# Changes to an antibody Fv against a DUF1659 domain-containing protein from Bacillaceae

Target sequence: MAQTILIDRQLRLVYDLGLNKEGKQVFKSKTYSNVKPAADSDQLMAAALILSGLQQYPLFAAERLDVNEIQN

Starting Fv, with heavy (HC) and light (LC) chains each numbered sequentially: VH: QVQLVQSGAEMKKPGSSVKVSCKASGGTLTYYLVDWVRQAPGQGLEWMGGIFALLDETKYAEKFQGRLTITADRATNTAYMELSSLRFEDTAIYYCARGLDDREAKRIPGYWGQGTLVTVSS VL: DIVMTQSPLSLPVTPGEPASISCRSNQSLLYNNRLNFLNWYLQRPGQSPQVLIYFASNRAPGVPDRFSGSGSGTDFTLKISRVEAEDVGVYYCMQNLRAPYTFGPGTKVDIK

Predicted complex (target, then binder):
């Protein structure tokens, strides 16, 4: 029976840079790898609040990305 | 109750560098924002930059970019700032501050060091 | 950069009377329609700043309940219900919504 094994957990923060010269919405993201597997949503939000405060642009989204390997 | 103890006063010449330490006891720096704030004689408070020690993520105010380096040593529970190319106008008291304990308030400067006077004169 | 202003810049007080300090930002400090990243500090003569209020209205641990904060968005107020002699010092508001974090110019509170 196959197993799903978490091999990396990432926190991705997306920032809203506003409109460019052409009037199009521009976003910037930064991804942090090696988040502890035991980190819950509250711990991730606490880190996101600290990290987003170090930016000059408003935070648009905080995302958790899980990378899993399928093994037998 | 976390306490922050900073290194002692420094007398410096223009063009030199200064490194100030900020050691925490009674609590860790690792999961909090640590900020550096200075105050020139008779003036208000000026944020210089901060570090999230868990990830070594830093931000510097534009006026200090290129001269300021903020680091943290998780093993010794100590944050550092180093300001290079010192000028007379860098004469100030330099404070470190750690975020509050509340999970949402970990970036709000809450626990302050005693301050380190850095005097730049010829 | 988010610019912070305070009024008054100097506030002579009589012990036992109320006091009020205004802080204004040129941009909203409200995060996610819930949290205002506006903090209040007292710096007593010769001392480090001490946090009084965070998130506009939360008293920090150990801060007496005569201190209260209110406001949202761009307009904030710190109130002292009955001033005591130990409340003398400079009061700063501070935003830490976005870097660079900025302080108001300070309000010096002193006994008449």
């Amino acid at each position: 029976m196959a197993q799903t094994i978490l091999i990396d957990r990432q926190l991705r923060l997306v920032y809203d840079l506003g409109l460019n010269k052409e009037g199009k919405q521009v976003f910037k993201s930064k991804t942090y790898s090696n988040v502890k597997p035991a980190a819950d949503s509250d711990q991730l939000m606490a880190a996101a609040l600290i990290l987003s405060g170090l930016q000059q642009y408003p935070l648009f989204a905080a995302e958790r990305l899980d990378v899993n390997e399928i093994q037998n | 109750q976390v306490q922050l103890v900073q290194s002692g006063a420094e007398m410096k010449k223009p063009g030199s560098s200064v490194k100030v330490s900020c050691k925490a006891s009674g609590g860790t720096l690792t999961y909090y924002l640590v900020d550096w704030v200075r105050q020139a004689p008779g003036q208000g408070l000026e944020w210089m930059g901060g570090i999230f020690a868990l990830l070594d993520e830093t931000k510097y105010a534009e006026k200090f970019q290129g001269r300021l380096t903020i680091t943290a040593d998780r093993a010794t529970n100590t944050a550092y700032m180093e300001l290079s190319s010192l000028r007379f106008e860098d004469t100030a008291i330099y404070y470190c501050a750690r975020g509050l304990d509340d999970r949402e308030a970990k970036r709000i400067p809450g626990y302050w060091g005693q301050g380190t006077l850095v005097t730049v004169s010829s | 950069d988010i610019v912070m202003t305070q009024s008054p810049l100097s506030l002579p007080v009589t012990p036992g009377e109320p006091a009020s300090i205004s802080c204004r930002s040129n941009q909203s400090l409200l995060y996610n329609n819930r949290l205002n990243f506006l903090n209040w500090y007292l710096q007593r003569p010769g001392q480090s700043p001490q946090v009084l209020i965070y998130f506009a209205s939360n008293r920090a641990p150990g801060v007496p309940d005569r201190f209260s904060g209110s406001g949202s968005g761009t307009d904030f107020t710190l109130k002292i219900s009955r001033v005591e002699a130990e409340d003398v010092g400079v009061y700063y508001c501070m935003q830490n919504l976005r870097a660079p974090y900025t302080f108001g110019p300070g309000t010096k509170v002193d006994i008449k």

All structures and binding outcomes here were predicted by computation, and none was measured in an experiment.

## HC R107W

The calculation strongly disfavored HC R107W. In CDR-H3, Arg107 had hydrogen-bonded to the backbone of target Leu49 and lain against Ile50 and Gly53. With tryptophan, the complex could not be placed reliably. A rigid indole probably could not follow arginine's flexible path to that helix backbone.

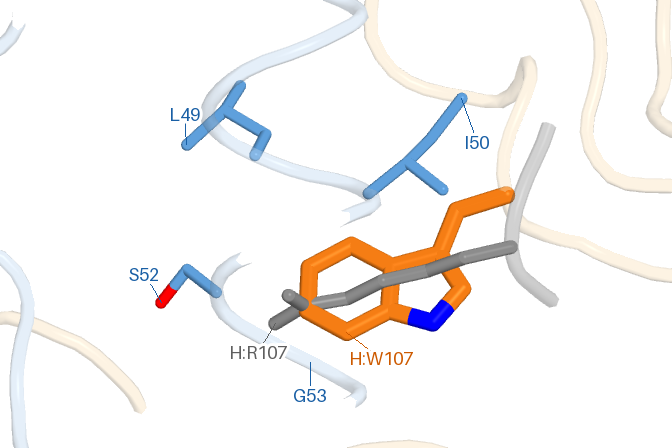
HC R107W near target Leu49, Ile50 and Gly53, with the old side chain gray, the new one orange and target residues blue. These views use one predicted model apiece and draw its polar contacts as dashes; the text goes by what most predictions agree on, which may be fewer bonds.

## HC E104G + LC Y31F

This candidate was disfavored. HC Glu104 (CDR-H3) and LC Tyr31 (CDR-L1) had both rested against target Leu49. Phenylalanine kept that contact, glycine hardly reached it, and LC Arg98 lost its hydrogen bond to the target's Gln56 backbone. Thinner coverage of Leu49 may have mattered, but neither change was tested alone.

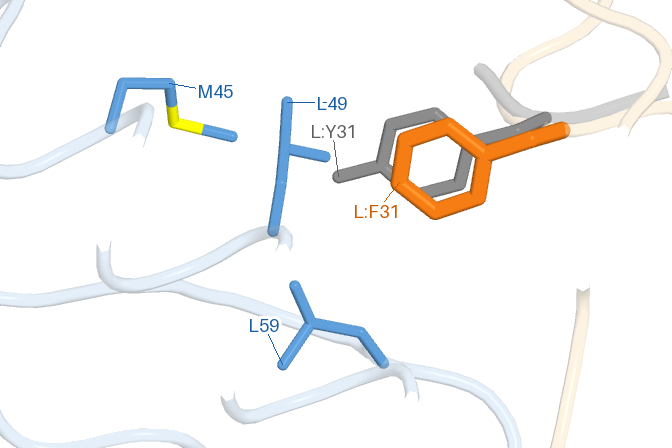
LC Y31F with target Met45, Leu49 and Leu59.

## HC E57M + LC Y101K

The calculation came down heavily against this pair. HC Glu57 (CDR-H2) had formed a salt bridge with target Lys30 and touched Tyr32 and Leu51, while LC Tyr101 (CDR-L3) had hydrogen-bonded to the Gly53 backbone. No trustworthy binding mode emerged, so the cost could not be assigned to either change.

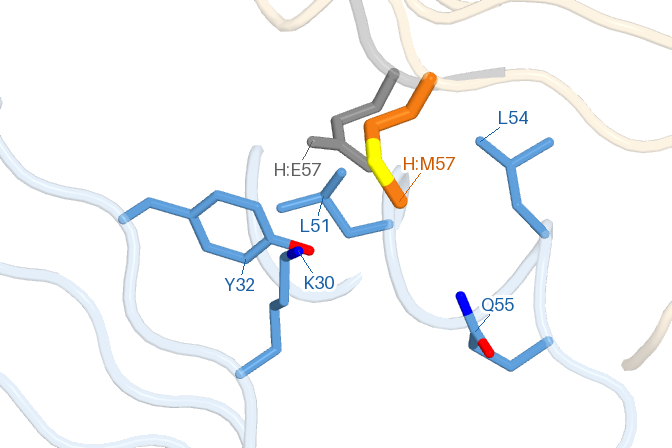
HC E57M with target Lys30, Tyr32 and Leu51.

## HC L33R + LC A99M

These changes were strongly disfavored. HC Leu33 (CDR-H1) had sat against target Ile50 and Leu54. LC Ala99 (CDR-L3) had also touched Leu54, with its backbone hydrogen-bonded to those of Gly53 and Gln55. The new arrangement was uncertain, but a charge on the greasy patch or crowding by methionine could each have been responsible.

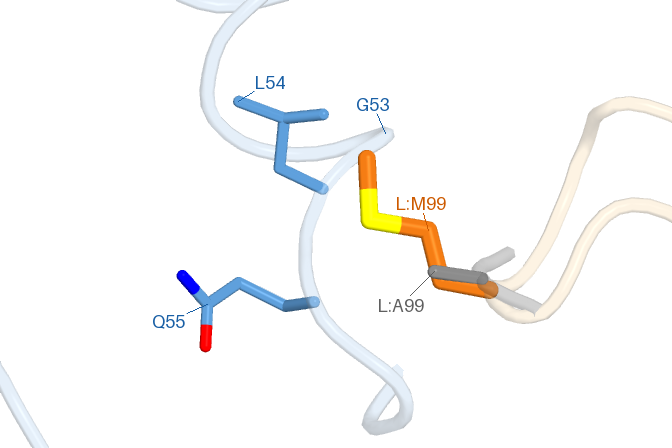
LC A99M, laid onto the earlier design's pose, with target Gly53, Leu54 and Gln55.

## HC F52W + HC R103A

The calculation disfavored this combination. HC Phe52 (CDR-H2) had covered target Ala47, Ile50 and Leu51, and HC Arg103 (CDR-H3) had paired with Asp42. The candidate gave no dependable pose. Tryptophan may have been too bulky against the helix, although its effect was not separated from the alanine's.

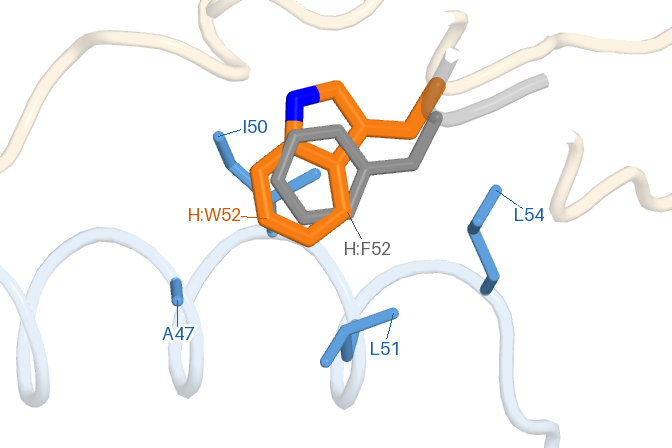
HC F52W with target Ala47, Ile50 and Leu51.

## LC R98S

LC R98S was neither favored nor disfavored, so the working design stayed unchanged. This CDR-L3 arginine had hydrogen-bonded to the backbone of target Gln56 and lain along Gln56, Tyr57 and Pro58. Serine only grazed Gly53 and Gln55, and LC Ala99 lost its Leu54 contact and Gln55 hydrogen bond. Those interactions apparently contributed little overall.

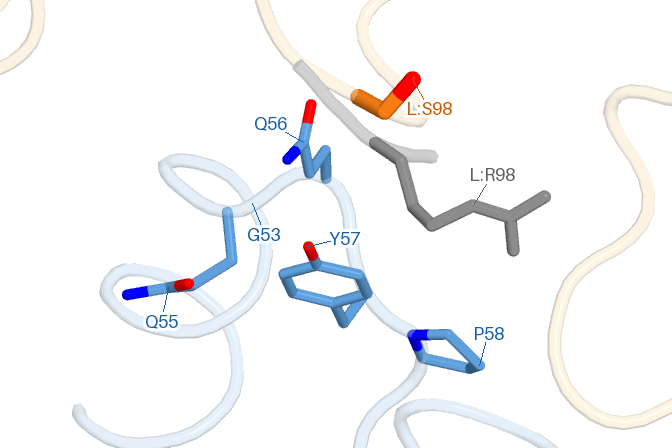
LC R98S with target Gly53, Gln55, Gln56, Tyr57 and Pro58.

## HC R103S

The calculation was indifferent to HC R103S, which was not kept. Serine gave up the salt bridge to target Asp42 and merely brushed Ala46. The ion pair therefore looked dispensable, perhaps because pairing charges barely repays the cost of stripping away their water.

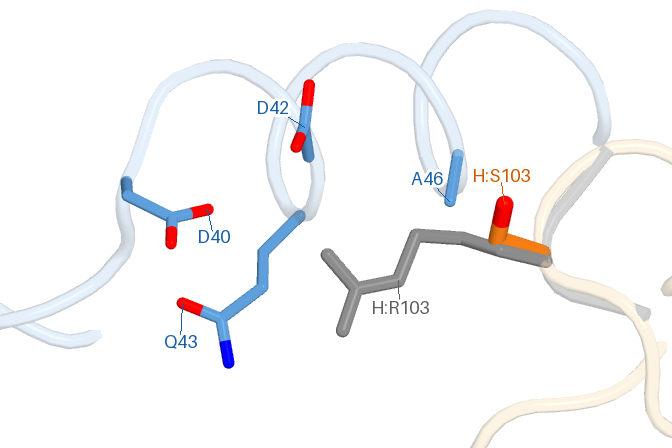
HC R103S with target Asp42 and Ala46.

## HC L55W

HC L55W was favored by the calculation and entered the working design. In CDR-H2, leucine had touched target Tyr32 and Leu51. Tryptophan kept both, reached Leu11, Val35 and Ala47, and hydrogen-bonded to the Ser33 backbone. Its broad ring and NH donor seemed well suited to this hydrophobic site between strands and helix.

Elsewhere, HC Glu57 picked up target Leu54, while LC Arg98 lost Tyr57 and LC Ala99 lost its Gln55 hydrogen bond.

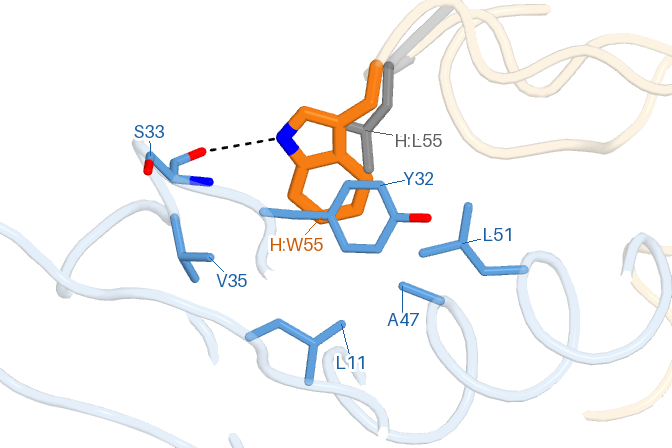
HC L55W with target Leu11, Tyr32, Ser33, Val35, Ala47 and Leu51.

## HC R103Y + LC F37W

The calculation favored this pair, and both changes were carried forward. HC Tyr103 traded the salt bridge for contact along target Asp42, Met45 and Ala46. HC Lys106 also gained Ala46, while HC Glu57 lost Leu54. LC residue 37 (CDR-L1) only skimmed Leu49 with either ring. Broader coverage of the helix was a plausible explanation, though tyrosine was not tested alone.

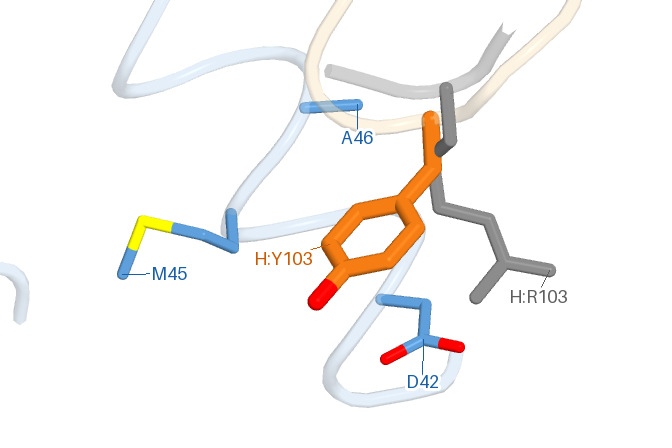
HC R103Y with target Asp42, Met45 and Ala46.

## LC Y31T + LC Y101K

This candidate was disfavored relative to the working design. LC Tyr31 had contacted target Leu49 and LC Tyr101 had engaged Gly53, but neither replacement held a lasting contact. HC Arg107 gained a hydrogen bond to target Ser52 and LC Trp37 settled against Leu49, apparently without making up for the lost rings.

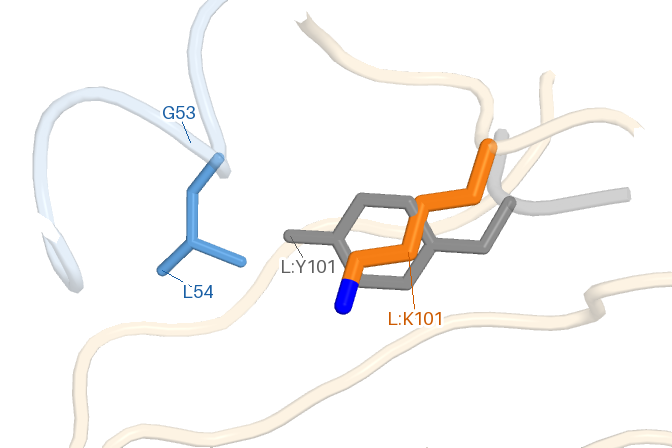
LC Y101K with target Gly53 and Leu54.

## HC Y31N + LC Y101F

Together these changes were favored, and both joined the working design. HC Tyr31 (CDR-H1) had been hydrogen-bonded to target Lys36, whereas asparagine made only glancing contact with Ile50. LC Phe101 gave up the hydrogen bond to the Gly53 backbone but lay against both Gly53 and Leu54. The ring seemed more useful there than the hydroxyl, though the gain belonged to the pair.

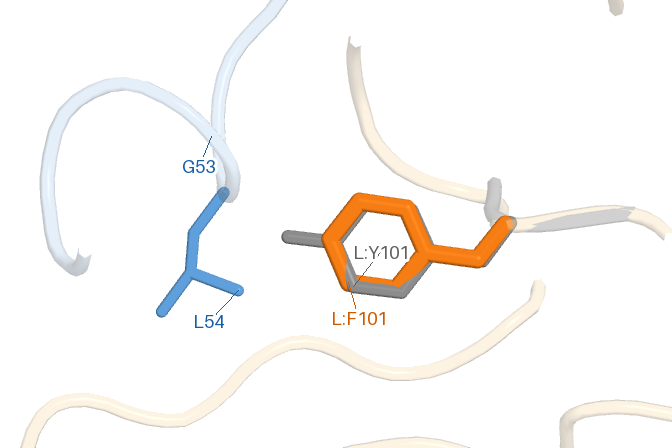
LC Y101F with target Gly53 and Leu54.

## HC E57R + HC Y103H

The calculation went against this candidate. HC Arg57 replaced the salt bridge with a positive charge near target Lys30. It lost Tyr32, kept Leu51, and added contact and a backbone hydrogen bond with Leu54. HC His103 retained Asp42 but lost Met45. Repulsion, reduced helix coverage or both could have explained the result.

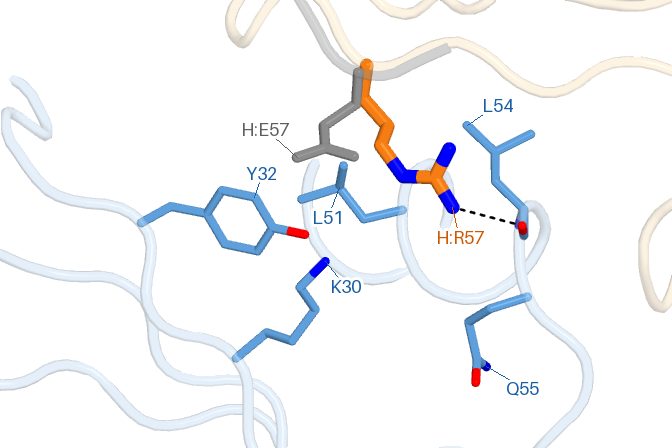
HC E57R with target Lys30, Tyr32, Leu51 and Leu54.

## HC F52L

HC F52L came out about even and was not adopted. Leucine still touched target Ile50 and Leu51 but missed Ala47, and HC Trp55 lost Val35. A smaller hydrophobic side chain seemed sufficient, suggesting that aromaticity was optional here.

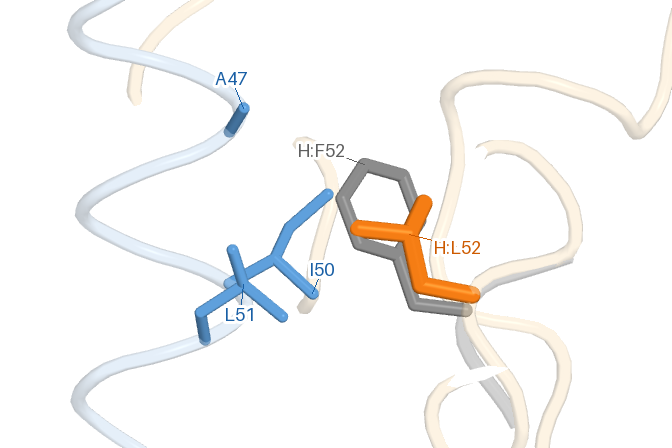
HC F52L with target Ala47, Ile50 and Leu51.

## HC F52L + LC Y31V

The calculation showed no clear preference here either, and the working design stood. HC Leu52 behaved as before, with HC Trp55 again losing target Val35. LC Val31 made no persistent contact in place of tyrosine's with Leu49. Since F52L alone had been neutral, that tyrosine appeared expendable in this background.

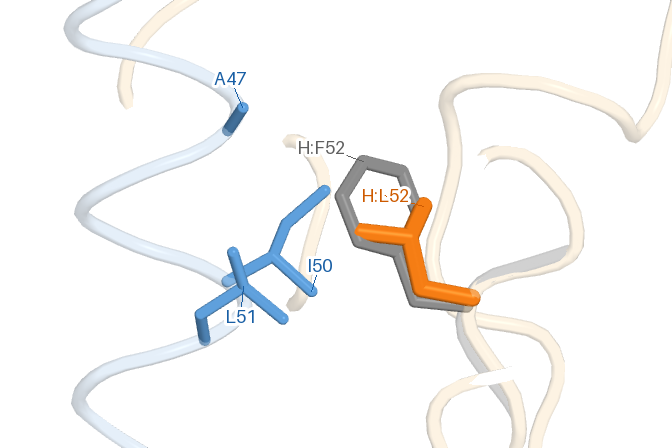
HC F52L, from the paired candidate, with target Ala47, Ile50 and Leu51.

## HC E57D

HC E57D was disfavored by the calculation. Aspartate kept the salt bridge to target Lys30 and the Leu51 contact, and it hydrogen-bonded to Tyr32 instead of resting against it. HC Tyr103 also touched Ala46. The contacts did not readily explain the drop, though the shorter side chain may have held its charge too close to nonpolar surface.

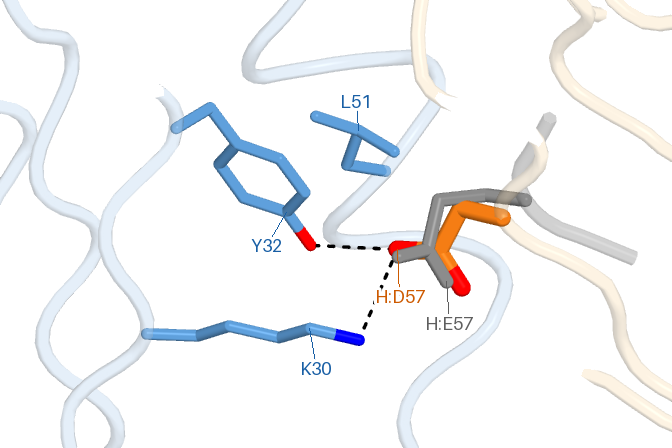
HC E57D with target Lys30, Tyr32 and Leu51.

## HC E57V

HC E57V was neither favored nor disfavored, and glutamate stayed. Valine kept only the contact with target Leu51, giving up Tyr32 and the Lys30 salt bridge. Set beside the aspartate result, this suggested that fit mattered more here than negative charge.

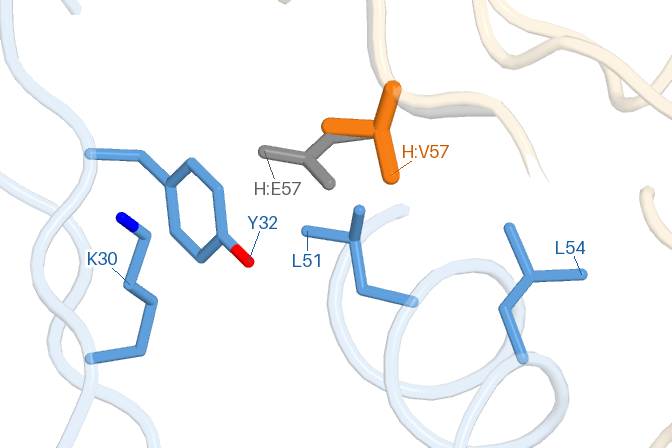
HC E57V with target Lys30, Tyr32 and Leu51.

## The resulting design and the target's preferences

The best design carried HC Y31N + HC L55W + HC R103Y + LC F37W + LC Y101F. The calculation favored it strongly over the start and modelled its interface with confidence.

Final sequence: VH: QVQLVQSGAEMKKPGSSVKVSCKASGGTLTNYLVDWVRQAPGQGLEWMGGIFALWDETKYAEKFQGRLTITADRATNTAYMELSSLRFEDTAIYYCARGLDDYEAKRIPGYWGQGTLVTVSS VL: DIVMTQSPLSLPVTPGEPASISCRSNQSLLYNNRLNWLNWYLQRPGQSPQVLIYFASNRAPGVPDRFSGSGSGTDFTLKISRVEAEDVGVYYCMQNLRAPFTFGPGTKVDIK

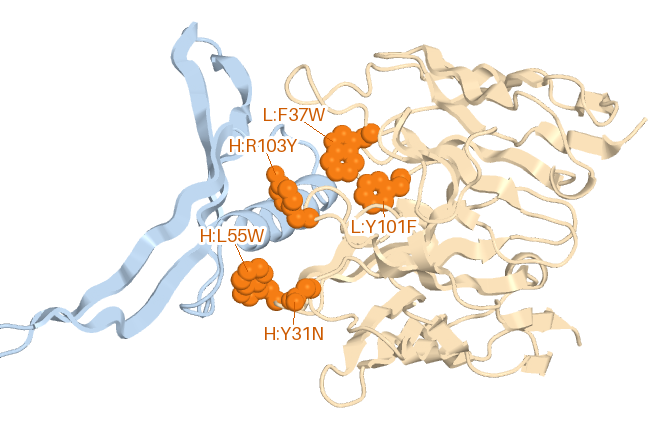
The whole final complex, with the target pale blue, the binder pale orange and side chains that differ from the start as orange spheres.

The predictions favored hydrophobic coverage of the target helix from Met45 to Leu54. HC Leu33 and phenylalanine or leucine at HC 52 covered its Ile50 region. The clearest single gain was tryptophan at HC 55, which spanned target Leu11, Tyr32, Val35, Ala47 and Leu51 while bonding to the Ser33 backbone. Aromatic rings at HC 103, over Met45, and LC 101, over Gly53 and Leu54, were each favored as part of a pair.

Among polar contacts, the predictions favored keeping HC Arg107 at the target's Leu49 backbone, and the final design also retained LC Ala99's backbone bond to Gly53. The salt bridges to target Asp42 and Lys30 looked optional, with glutamate or valine both accepted at HC 57.

The calculation argued against tryptophan at HC 107 and aspartate at HC 57. It also disfavored every candidate that put a positive charge at HC 33, HC 57 or LC 101, a bulkier residue at HC 52 or LC 99, or glycine at HC 104, although those changes were only seen in combinations.